Designing a nanobody against a Desulfovibrio carrier domain-containing protein

Target sequence: MQHNEFIDIFKDVIQSDSDIAMDSTLEGIEEWDSMAMMALIAYFDVKLGITVTFDQLHALKCVRDVALLVPGFEA

Starting nanobody, numbered sequentially along the chain: QVQLQESGGGLVQAGGSLRLSCAGSGRTDSLSIMAWFRQAPGKEREFVSSIILGEGSTVYRDSVKGRFTIARDNAANAVYLQMNSLKPEDTAVYYCAAIDLVRRKNYWGQGTQVTVSS

Predicted structure:
Amino acid sequence: MQHNEFIDIFKDVIQSDSDIAMDSTLEGIEEWDSMAMMALIAYFDVKLGITVTFDQLHALKCVRDVALLVPGFEA
Amino acid sequence: QVQLQESGGGLVQAGGSLRLSCAGSGRTDSLSIMAWFRQAPGKEREFVSSIILGEGSTVYRDSVKGRFTIARDNAANAVYLQMNSLKPEDTAVYYCAAIDLVRRKNYWGQGTQVTVSS
């Protein structure tokens, strides 16, 4: 999965139209809240077949940290 | 298009138990995950537990593991939170939440008050 592909998915899942890049801080994203983290948990399980916990996501700092959880992400 | 209705809140002594229910109505067929959040006065809303509606995977906040259990009832289209060994710090308004990844919709319930007295 390439960087732009991940960014598109990420924005769609958290429902954001903001300019977001891999080095964007999660705290700097207005839509990054508890509902967004739950949506990612659902996406990872339903679409990617992996289990991610709320505490794992809550501890992350930037968008790249989230991308690195995706199997096959091209770092 | 989805309404969430919480029930089961109330006043209970420390060490006691409560069971919260969240019933979904409307277009619930593609809901992906349901969850419980809580908010104490003057604090931010915090995650409590979630369940993936398809395969049943559950996640818990560390402070409630072993005390709370989330489960679903497919026949009733409902999700339950069994809360045992309640502590005063569990006092909060408990909110049900649901996400439909197919329709790209997120839903909140109106909340139910849980008060744990010592």
């Amino acid at each position: 999965m390439q960087h732009n592909e991940f960014i598109d998915i990420f924005k769609d899942v958290i429902q954001s139209d903001s300019d977001i890049a891999m080095d964007s801080t999660l705290e700097g994203i207005e839509e990054w809240d508890s509902m967004a983290m739950m949506a990612l948990i659902a996406y990872f399980d339903v679409k990617l077949g992996i289990t991610v916990t709320f505490d794992q996501l809550h501890a992350l700092k930037c968008v790249r940290d989230v991308a690195l959880l995706v199997p096959g992400f091209e770092a | 298009q989805v309404q969430l209705q919480e029930s089961g809140g109330g006043l209970v002594q420390a060490g006691g138990s409560l069971r919260l229910s969240c019933a979904g109505s409307g277009r619930t067929d593609s809901l992906s995950i349901m969850a419980w959040f809580r908010q104490a006065p003057g604090k931010e809303r915090e995650f409590v537990s979630s369940i993936i509606l398809g395969e049943g995977s559950t996640v818990y906040r560390d402070s409630v593991k072993g005390r709370f259990t989330i489960a679903r009832d497919n026949a009733a289209n409902a999700v339950y939170l069994q809360m045992n060994s309640l502590k005063p710090e569990d006092t909060a308004v408990y909110y049900c939440a649901a996400i439909d990844l197919v329709r790209r919709k997120n839903y909140w319930g109106q909340g139910t008050q849980v008060t744990v007295s010592s």

All structures and binding effects described here were computed, not measured.

1. The starting design served as the first template, the best design so far. The edit S32→G removed a CDR1 side chain that grazed target A42. The mutant was predicted to bind much more weakly and was dropped. It could not be placed reliably on the target. So slight a contact hardly explains the loss, but glycine may have made the loop too flexible.

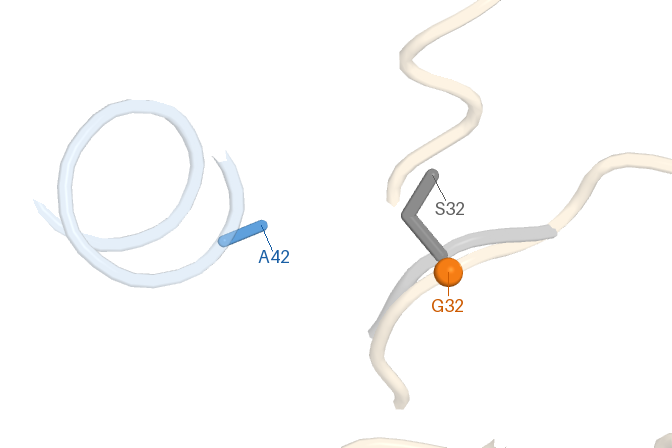
The S32→G edit is shown near target A42, with the old side chain gray, the new one orange and target residues blue. These views use one predicted model apiece and draw its polar contacts as dashes; a bond that most other predictions lack is treated as absent in the text.

2. V59→L in CDR2 was paired with Y107→S in CDR3. The valine had rested on target T53, and the tyrosine had brushed target M35. Together the edits were predicted to boost binding, and the mutant became the template. Both new residues kept the old contacts, while the nanobody's W108 gained one with target S34. Packing may have improved, though neither edit can be credited alone.

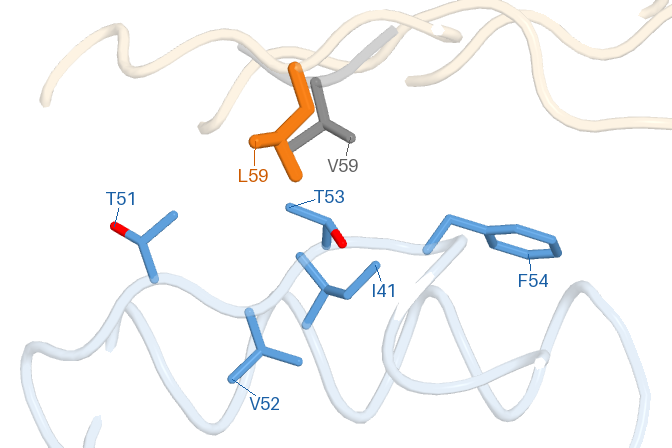
The V59→L edit is shown with target I41, T51, V52, T53 and F54.

3. This mutant combined S50→T, S57→Y, I99→P and L101→I. The CDR2 serines had lightly touched target M38 and D45, respectively. In CDR3, I99 had lain against target M35, M38 and A39, and L101 against target A42 and Y43. A far weaker binder was expected, so the template stood. No dependable complex emerged. Proline restricts the backbone and may have distorted CDR3, but the other edits could share the blame.

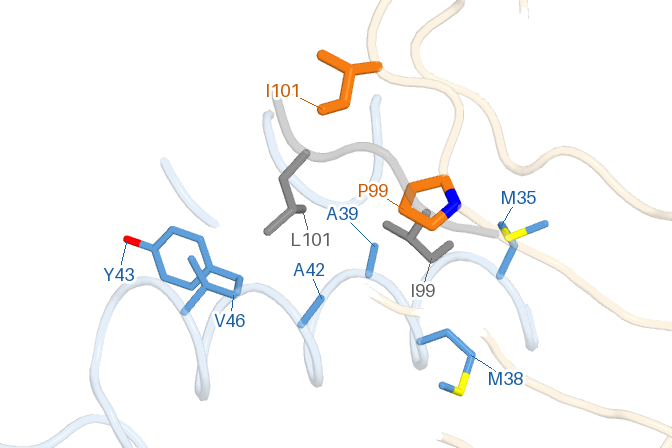
The I99→P and L101→I edits are overlaid on the template's pose, near target M35, M38, A39, A42 and Y43.

4. The single edit I99→V trimmed one carbon from the side chain touching target M35, M38 and A39. This mutant was predicted to bind more tightly and replaced the template. Valine gave up target M35 but retained M38 and A39. The smaller residue probably fitted this hydrophobic stretch of helix with less crowding, a gain made without any added contact.

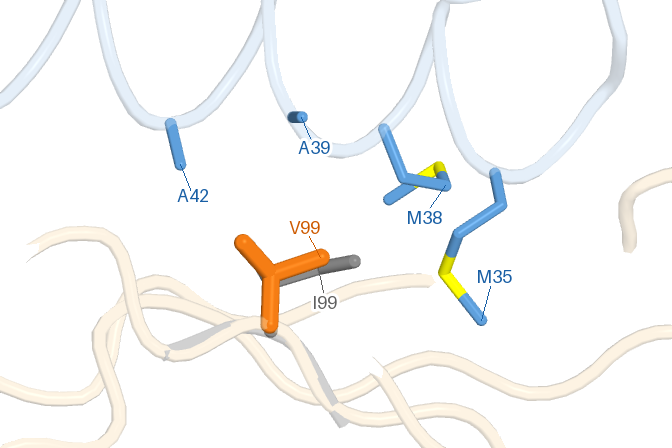
The I99→V edit is shown with target M35, M38, A39 and A42.

5. Next came S32→R, L59→N, V99→T and R104→Y. S32 had skimmed target A42, L59 had met target T53, and V99 had covered target M38 and A39. R104 had formed a salt bridge with target D12 and a backbone hydrogen bond to target Q15. The set was predicted to diminish binding sharply and was rejected. Its position on the target was uncertain. Losing the salt bridge and making two hydrophobic residues polar were plausible, inseparable causes.

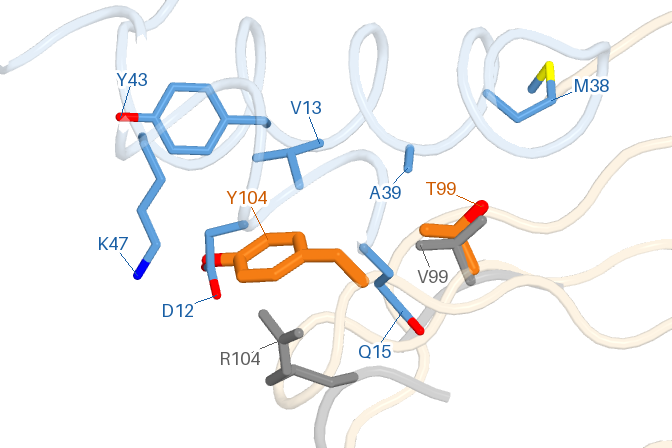
The R104→Y and V99→T edits are overlaid on the template's pose, near target D12, Q15, M38 and A39.

6. E55→S removed a CDR2 negative charge close to the like charge of target D45, while L101→D replaced the leucine lying against target A42 and Y43. The mutant was expected to be a much weaker binder and was not kept. The nanobody's S55 and S57 both hydrogen-bonded to target D45, but its D101 held no lasting contact. Placing a charge at a hydrophobic site probably cost more than relieving the repulsion gained.

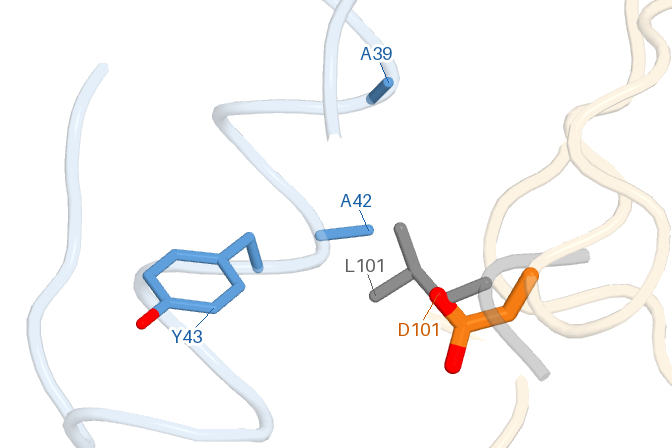
The L101→D edit is shown with target A39, A42 and Y43.

7. E55→D shortened the acidic side chain near target D45, and V99→N put an amide in place of the valine on target M38 and A39. Binding was predicted to be far weaker, leaving the template unchanged. The nanobody's D55 still faced a like charge. Its N99 touched only target A39, and its framework F47 lost target M38, although its A97 reached that methionine. A polar group may have unsettled this hydrophobic cluster.

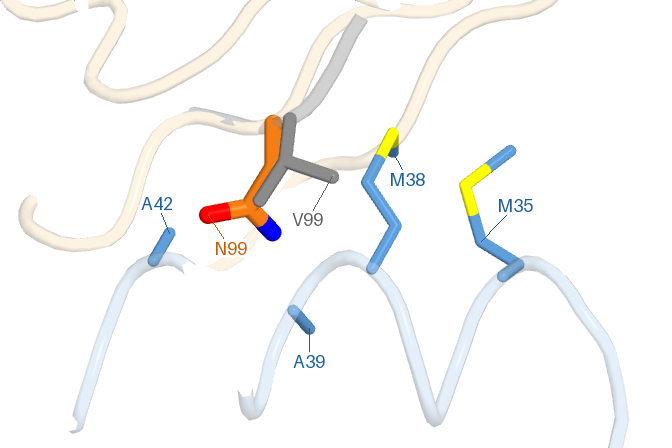
The V99→N edit is shown with target M35, M38, A39 and A42.

8. S32→T and I33→L in CDR1 accompanied S57→R and L59→I in CDR2. The serines had made glancing contact with target A42 and D45, respectively. I33 had sat against target M38, I41 and A42, and L59 against target T53. The combination was expected to be a stronger binder and became the template. T32 now nestled against target A42 and V46, and L33 kept its predecessor's partners. R57 formed a salt bridge with target D45, and both R57 and I59 reached target T51. Fuller packing and charge pairing were both possible contributors.

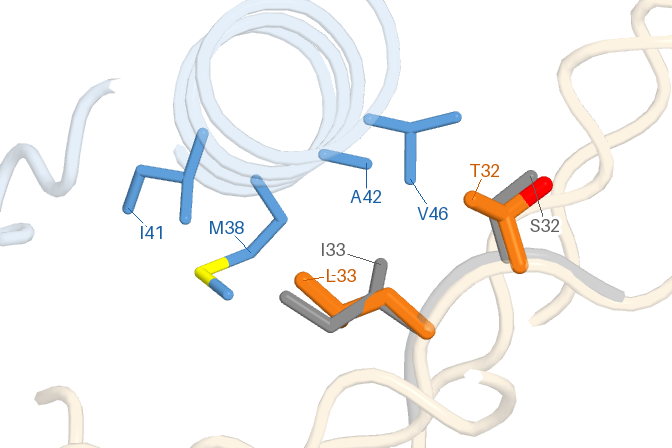
The I33→L and S32→T edits are shown with target M38, I41, A42 and V46.

9. This mutant carried T32→L, S50→V, E55→Y and I59→Q. T32 had touched target A42 and V46, S50 had grazed target M38, and I59 had touched target T51 and T53. E55 had no persistent partner. The edits were predicted to diminish binding and were discarded. L32 preserved the threonine's contacts, V50 pressed against target M38, and Y55 brushed target D45. Q59 lost target T51 but hydrogen-bonded to the backbone of target V52. These contacts did not clearly explain the decline.

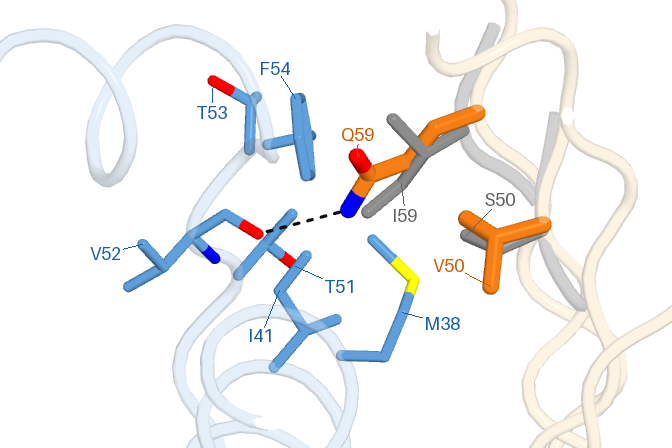
The I59→Q and S50→V edits are shown with target M38, I41, T51, V52 and T53.

10. R57→S and I59→L restored two earlier residues. The arginine had paired with target D45, and both side chains had touched target T51. Predicted binding was essentially unchanged, and the template was retained. The salt bridge and the contacts with target T51 disappeared, while L59 stayed on target T53. Exposed salt bridges often yield little because they compete with water. The result suggested that the CDR1 pair had mattered more in mutant 8.

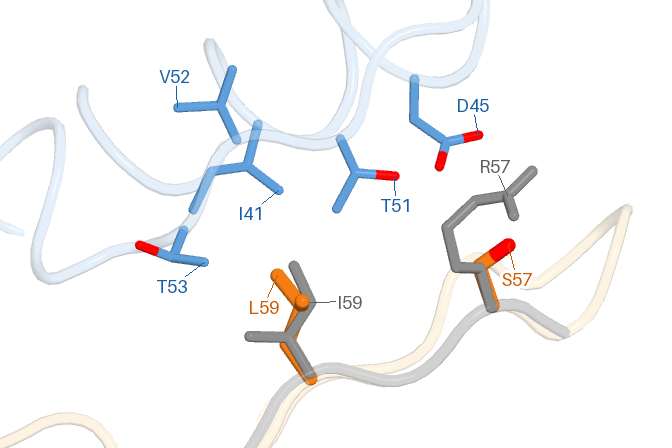
The I59→L and R57→S edits are shown with target D45, T51, V52 and T53.

11. T32→S, R57→S, V99→N and S107→Y were made together. T32 had contacted target A42 and V46, R57 target D45 and T51, and V99 target M38 and A39. S107 had only skimmed target M35. The mutant was predicted to bind far more weakly and was set aside. S32 lost target V46, S57 hydrogen-bonded to target D45, and Y107 remained peripheral. N99 kept the valine's partners, yet the nanobody's F47 lost target M38 and its W108 lost target S34. As in mutant 7, asparagine may have disturbed the neighboring packing.

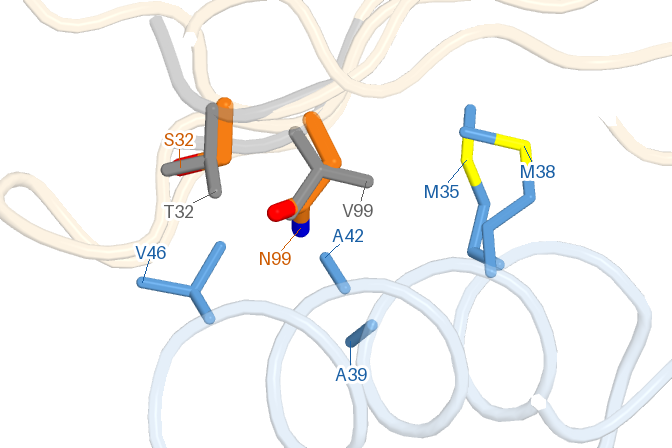
The V99→N and T32→S edits are shown with target M38, A39, A42 and V46.

12. L33→I altered the branching of the residue on target M38, I41 and A42, while V99→F enlarged the one on target M38 and A39. A weaker binder was expected, and the template stayed. I33 kept the leucine's contacts, but F99 held only target A39. The nanobody's T32, F47 and L101 lost target V46, M38 and A42, respectively, despite some new contacts nearby. The ring was probably too bulky, suggesting that hydrophobicity alone was insufficient at position 99.

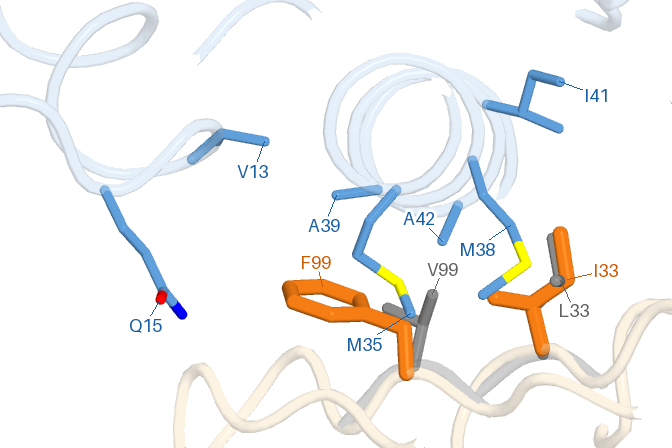
The V99→F and L33→I edits are shown with target M35, M38, A39, I41 and A42.

13. The reversions T32→S, L33→I and R57→S joined V99→N. The old CDR1 pair had spanned target M38, I41, A42 and V46, R57 had paired with target D45, and V99 had met target M38 and A39. These edits were predicted to diminish binding greatly and were not adopted. I33 held its place, but the serines made only faint contacts. N99, F37 and F47 of the nanobody all lost target M38. Asparagine 99 was again the likely culprit, though it was never tested alone.

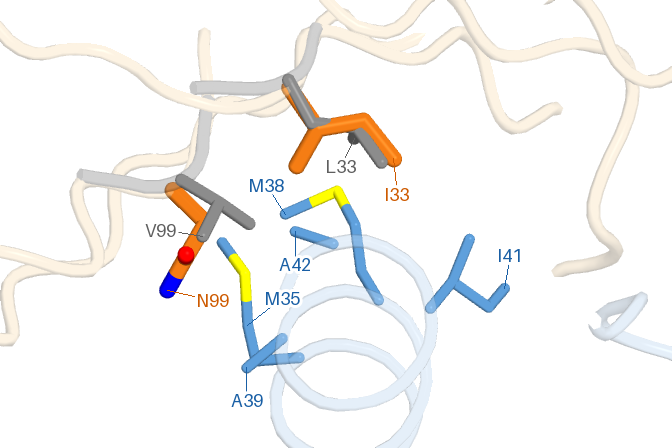
The L33→I and V99→N edits are shown with target M38, A39, I41 and A42.

14. R57→S was combined with L101→N, R104→K and N106→E in CDR3. The arginines had formed salt bridges with target D45 and D12, respectively. L101 had rested against target A42 and Y43, and N106 against target M35. The mutant was expected to be a far weaker binder and was abandoned. No trustworthy binding arrangement was found. Since serine 57 had been tolerated in mutant 10, the CDR3 edits were the likelier cause.

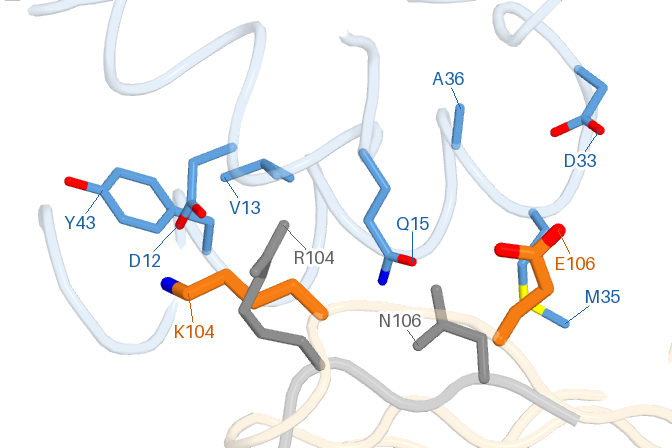
The N106→E and R104→K edits are overlaid on the template's pose, near target D12, Q15, D33 and M35.

15. T58→A shortened a CDR2 residue that had no sustained contact with the target. The edit was predicted to leave binding about the same and was not carried forward. Alanine made no steady contact either, so this side chain probably lay outside the working interface.

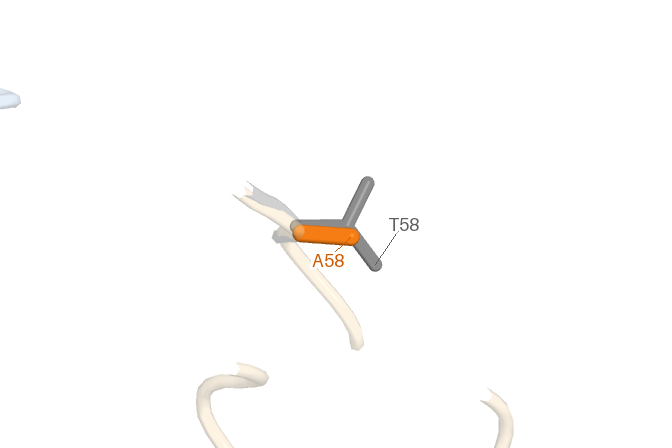
The T58→A edit is shown, with no target residue close enough to draw.

16. S50→N enlarged the residue grazing target M38, and R57→K exchanged the basic residue that touched target T51 and paired with target D45. Little change in binding was predicted, so the template remained. N50 brushed target M38 and I41, while K57 kept the salt bridge and hydrogen-bonded to target T51. Lysine apparently served much as arginine had.

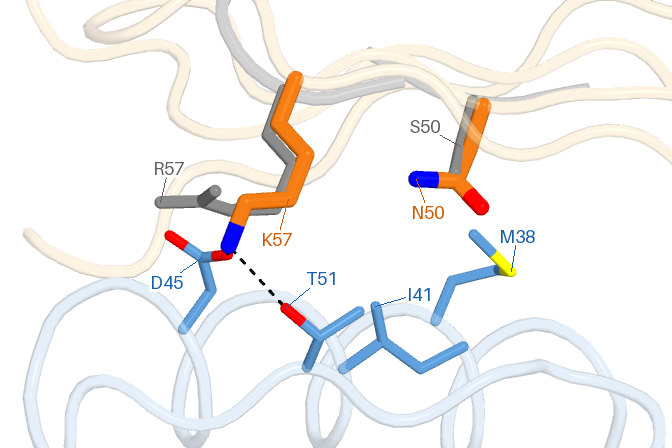
The R57→K and S50→N edits are shown with target M38, I41, D45 and T51.

17. L101→N alone replaced the leucine on target A42 and Y43 with a polar residue of similar size. The mutant was predicted to bind more weakly and was not retained. N101 hydrogen-bonded to the backbone of target A39 but lost the leucine's packing, and the nanobody's T32 lost target V46. The hydrogen bond apparently could not repay the lost hydrophobic contact.

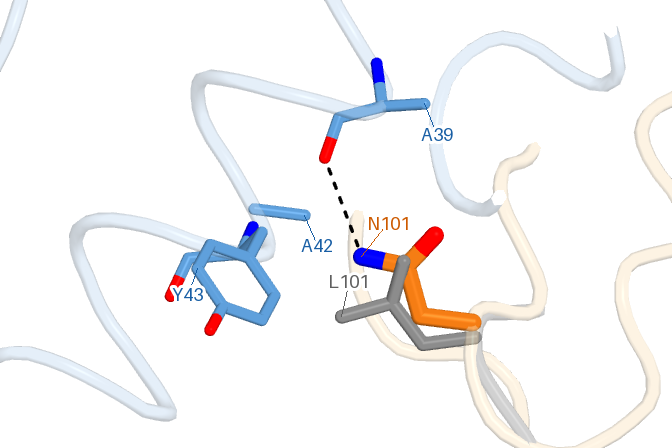
The L101→N edit is shown with target A39, A42 and Y43.

18. This mutant combined L33→Y, I52→Y, I59→Q and L101→A. L33 had touched target M38, I41 and A42, and I52 in CDR2 had touched target D45. I59 had met target T51 and T53, and L101 target A42 and Y43. Much weaker binding was predicted, and the template held. Y52 stayed on target D45, Y33 hydrogen-bonded to it, and Q59 bonded to the backbone of target V52 and F54. However, A101 traded target Y43 for V46, V99 lost target A39, and the nanobody's D62 approached the like charge of target D55. The two rings and the shortened residue 101 may have shifted the fit.

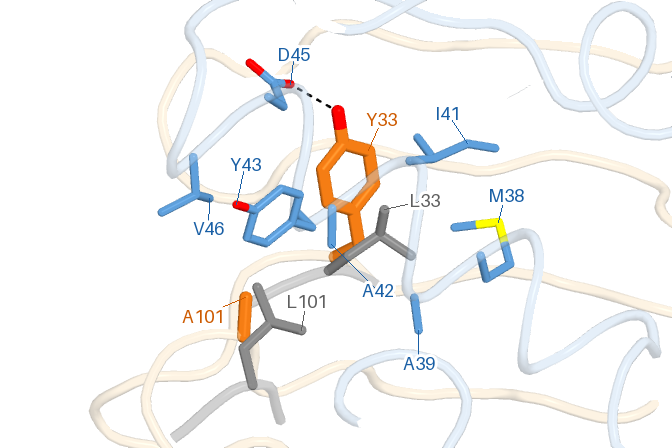
The L33→Y and L101→A edits are shown with target M38, I41, A42, Y43, D45 and V46.

The best design overall was mutant 8, which differed from the start by S32→T, I33→L, S57→R, V59→I, I99→V and Y107→S. It had a confidently modelled interface and was predicted to bind far more tightly than the starting nanobody.

Final sequence: QVQLQESGGGLVQAGGSLRLSCAGSGRTDSLTLMAWFRQAPGKEREFVSSIILGEGRTIYRDSVKGRFTIARDNAANAVYLQMNSLKPEDTAVYYCAAVDLVRRKNSWGQGTQVTVSS

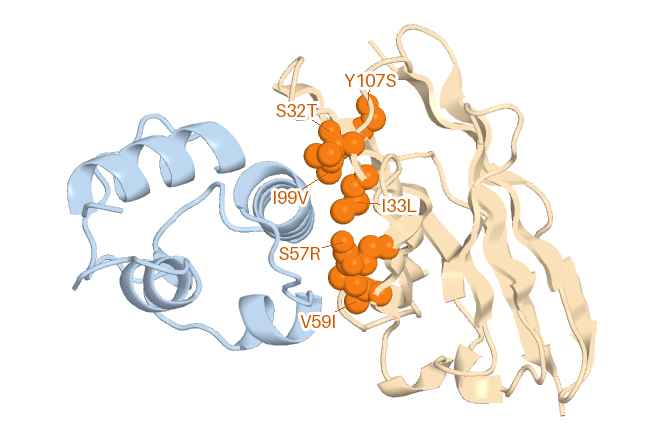
The final complex is shown with the target pale blue, the nanobody pale orange and the side chains that differ from the start as orange spheres.

The predictions favored close hydrophobic packing along the target helix bearing M35, M38, A39 and A42. Nanobody position 99 did best with a compact valine on target M38 and A39, and position 101 with leucine on target A42 and Y43. T32 and L33 of the nanobody, favored as a pair, extended this surface to target I41 and V46. Its framework F37 and F47 covered target M38 and F54, while its N106 and W108 lay against target M35.

Around this core, the best design kept R104 paired with target D12, although that bridge was never tested alone. Nanobody position 57, beside target D45, tolerated arginine, lysine or serine, and position 59 accepted isoleucine or leucine against target T53.

The predictions argued against glycine at nanobody position 32 and asparagine at 101. From combined edits, they also cautioned against polar residues, proline or a bulky ring at 99, and a negative charge at 101. New hydrogen bonds did not rescue predicted binding when the hydrophobic fit was disturbed.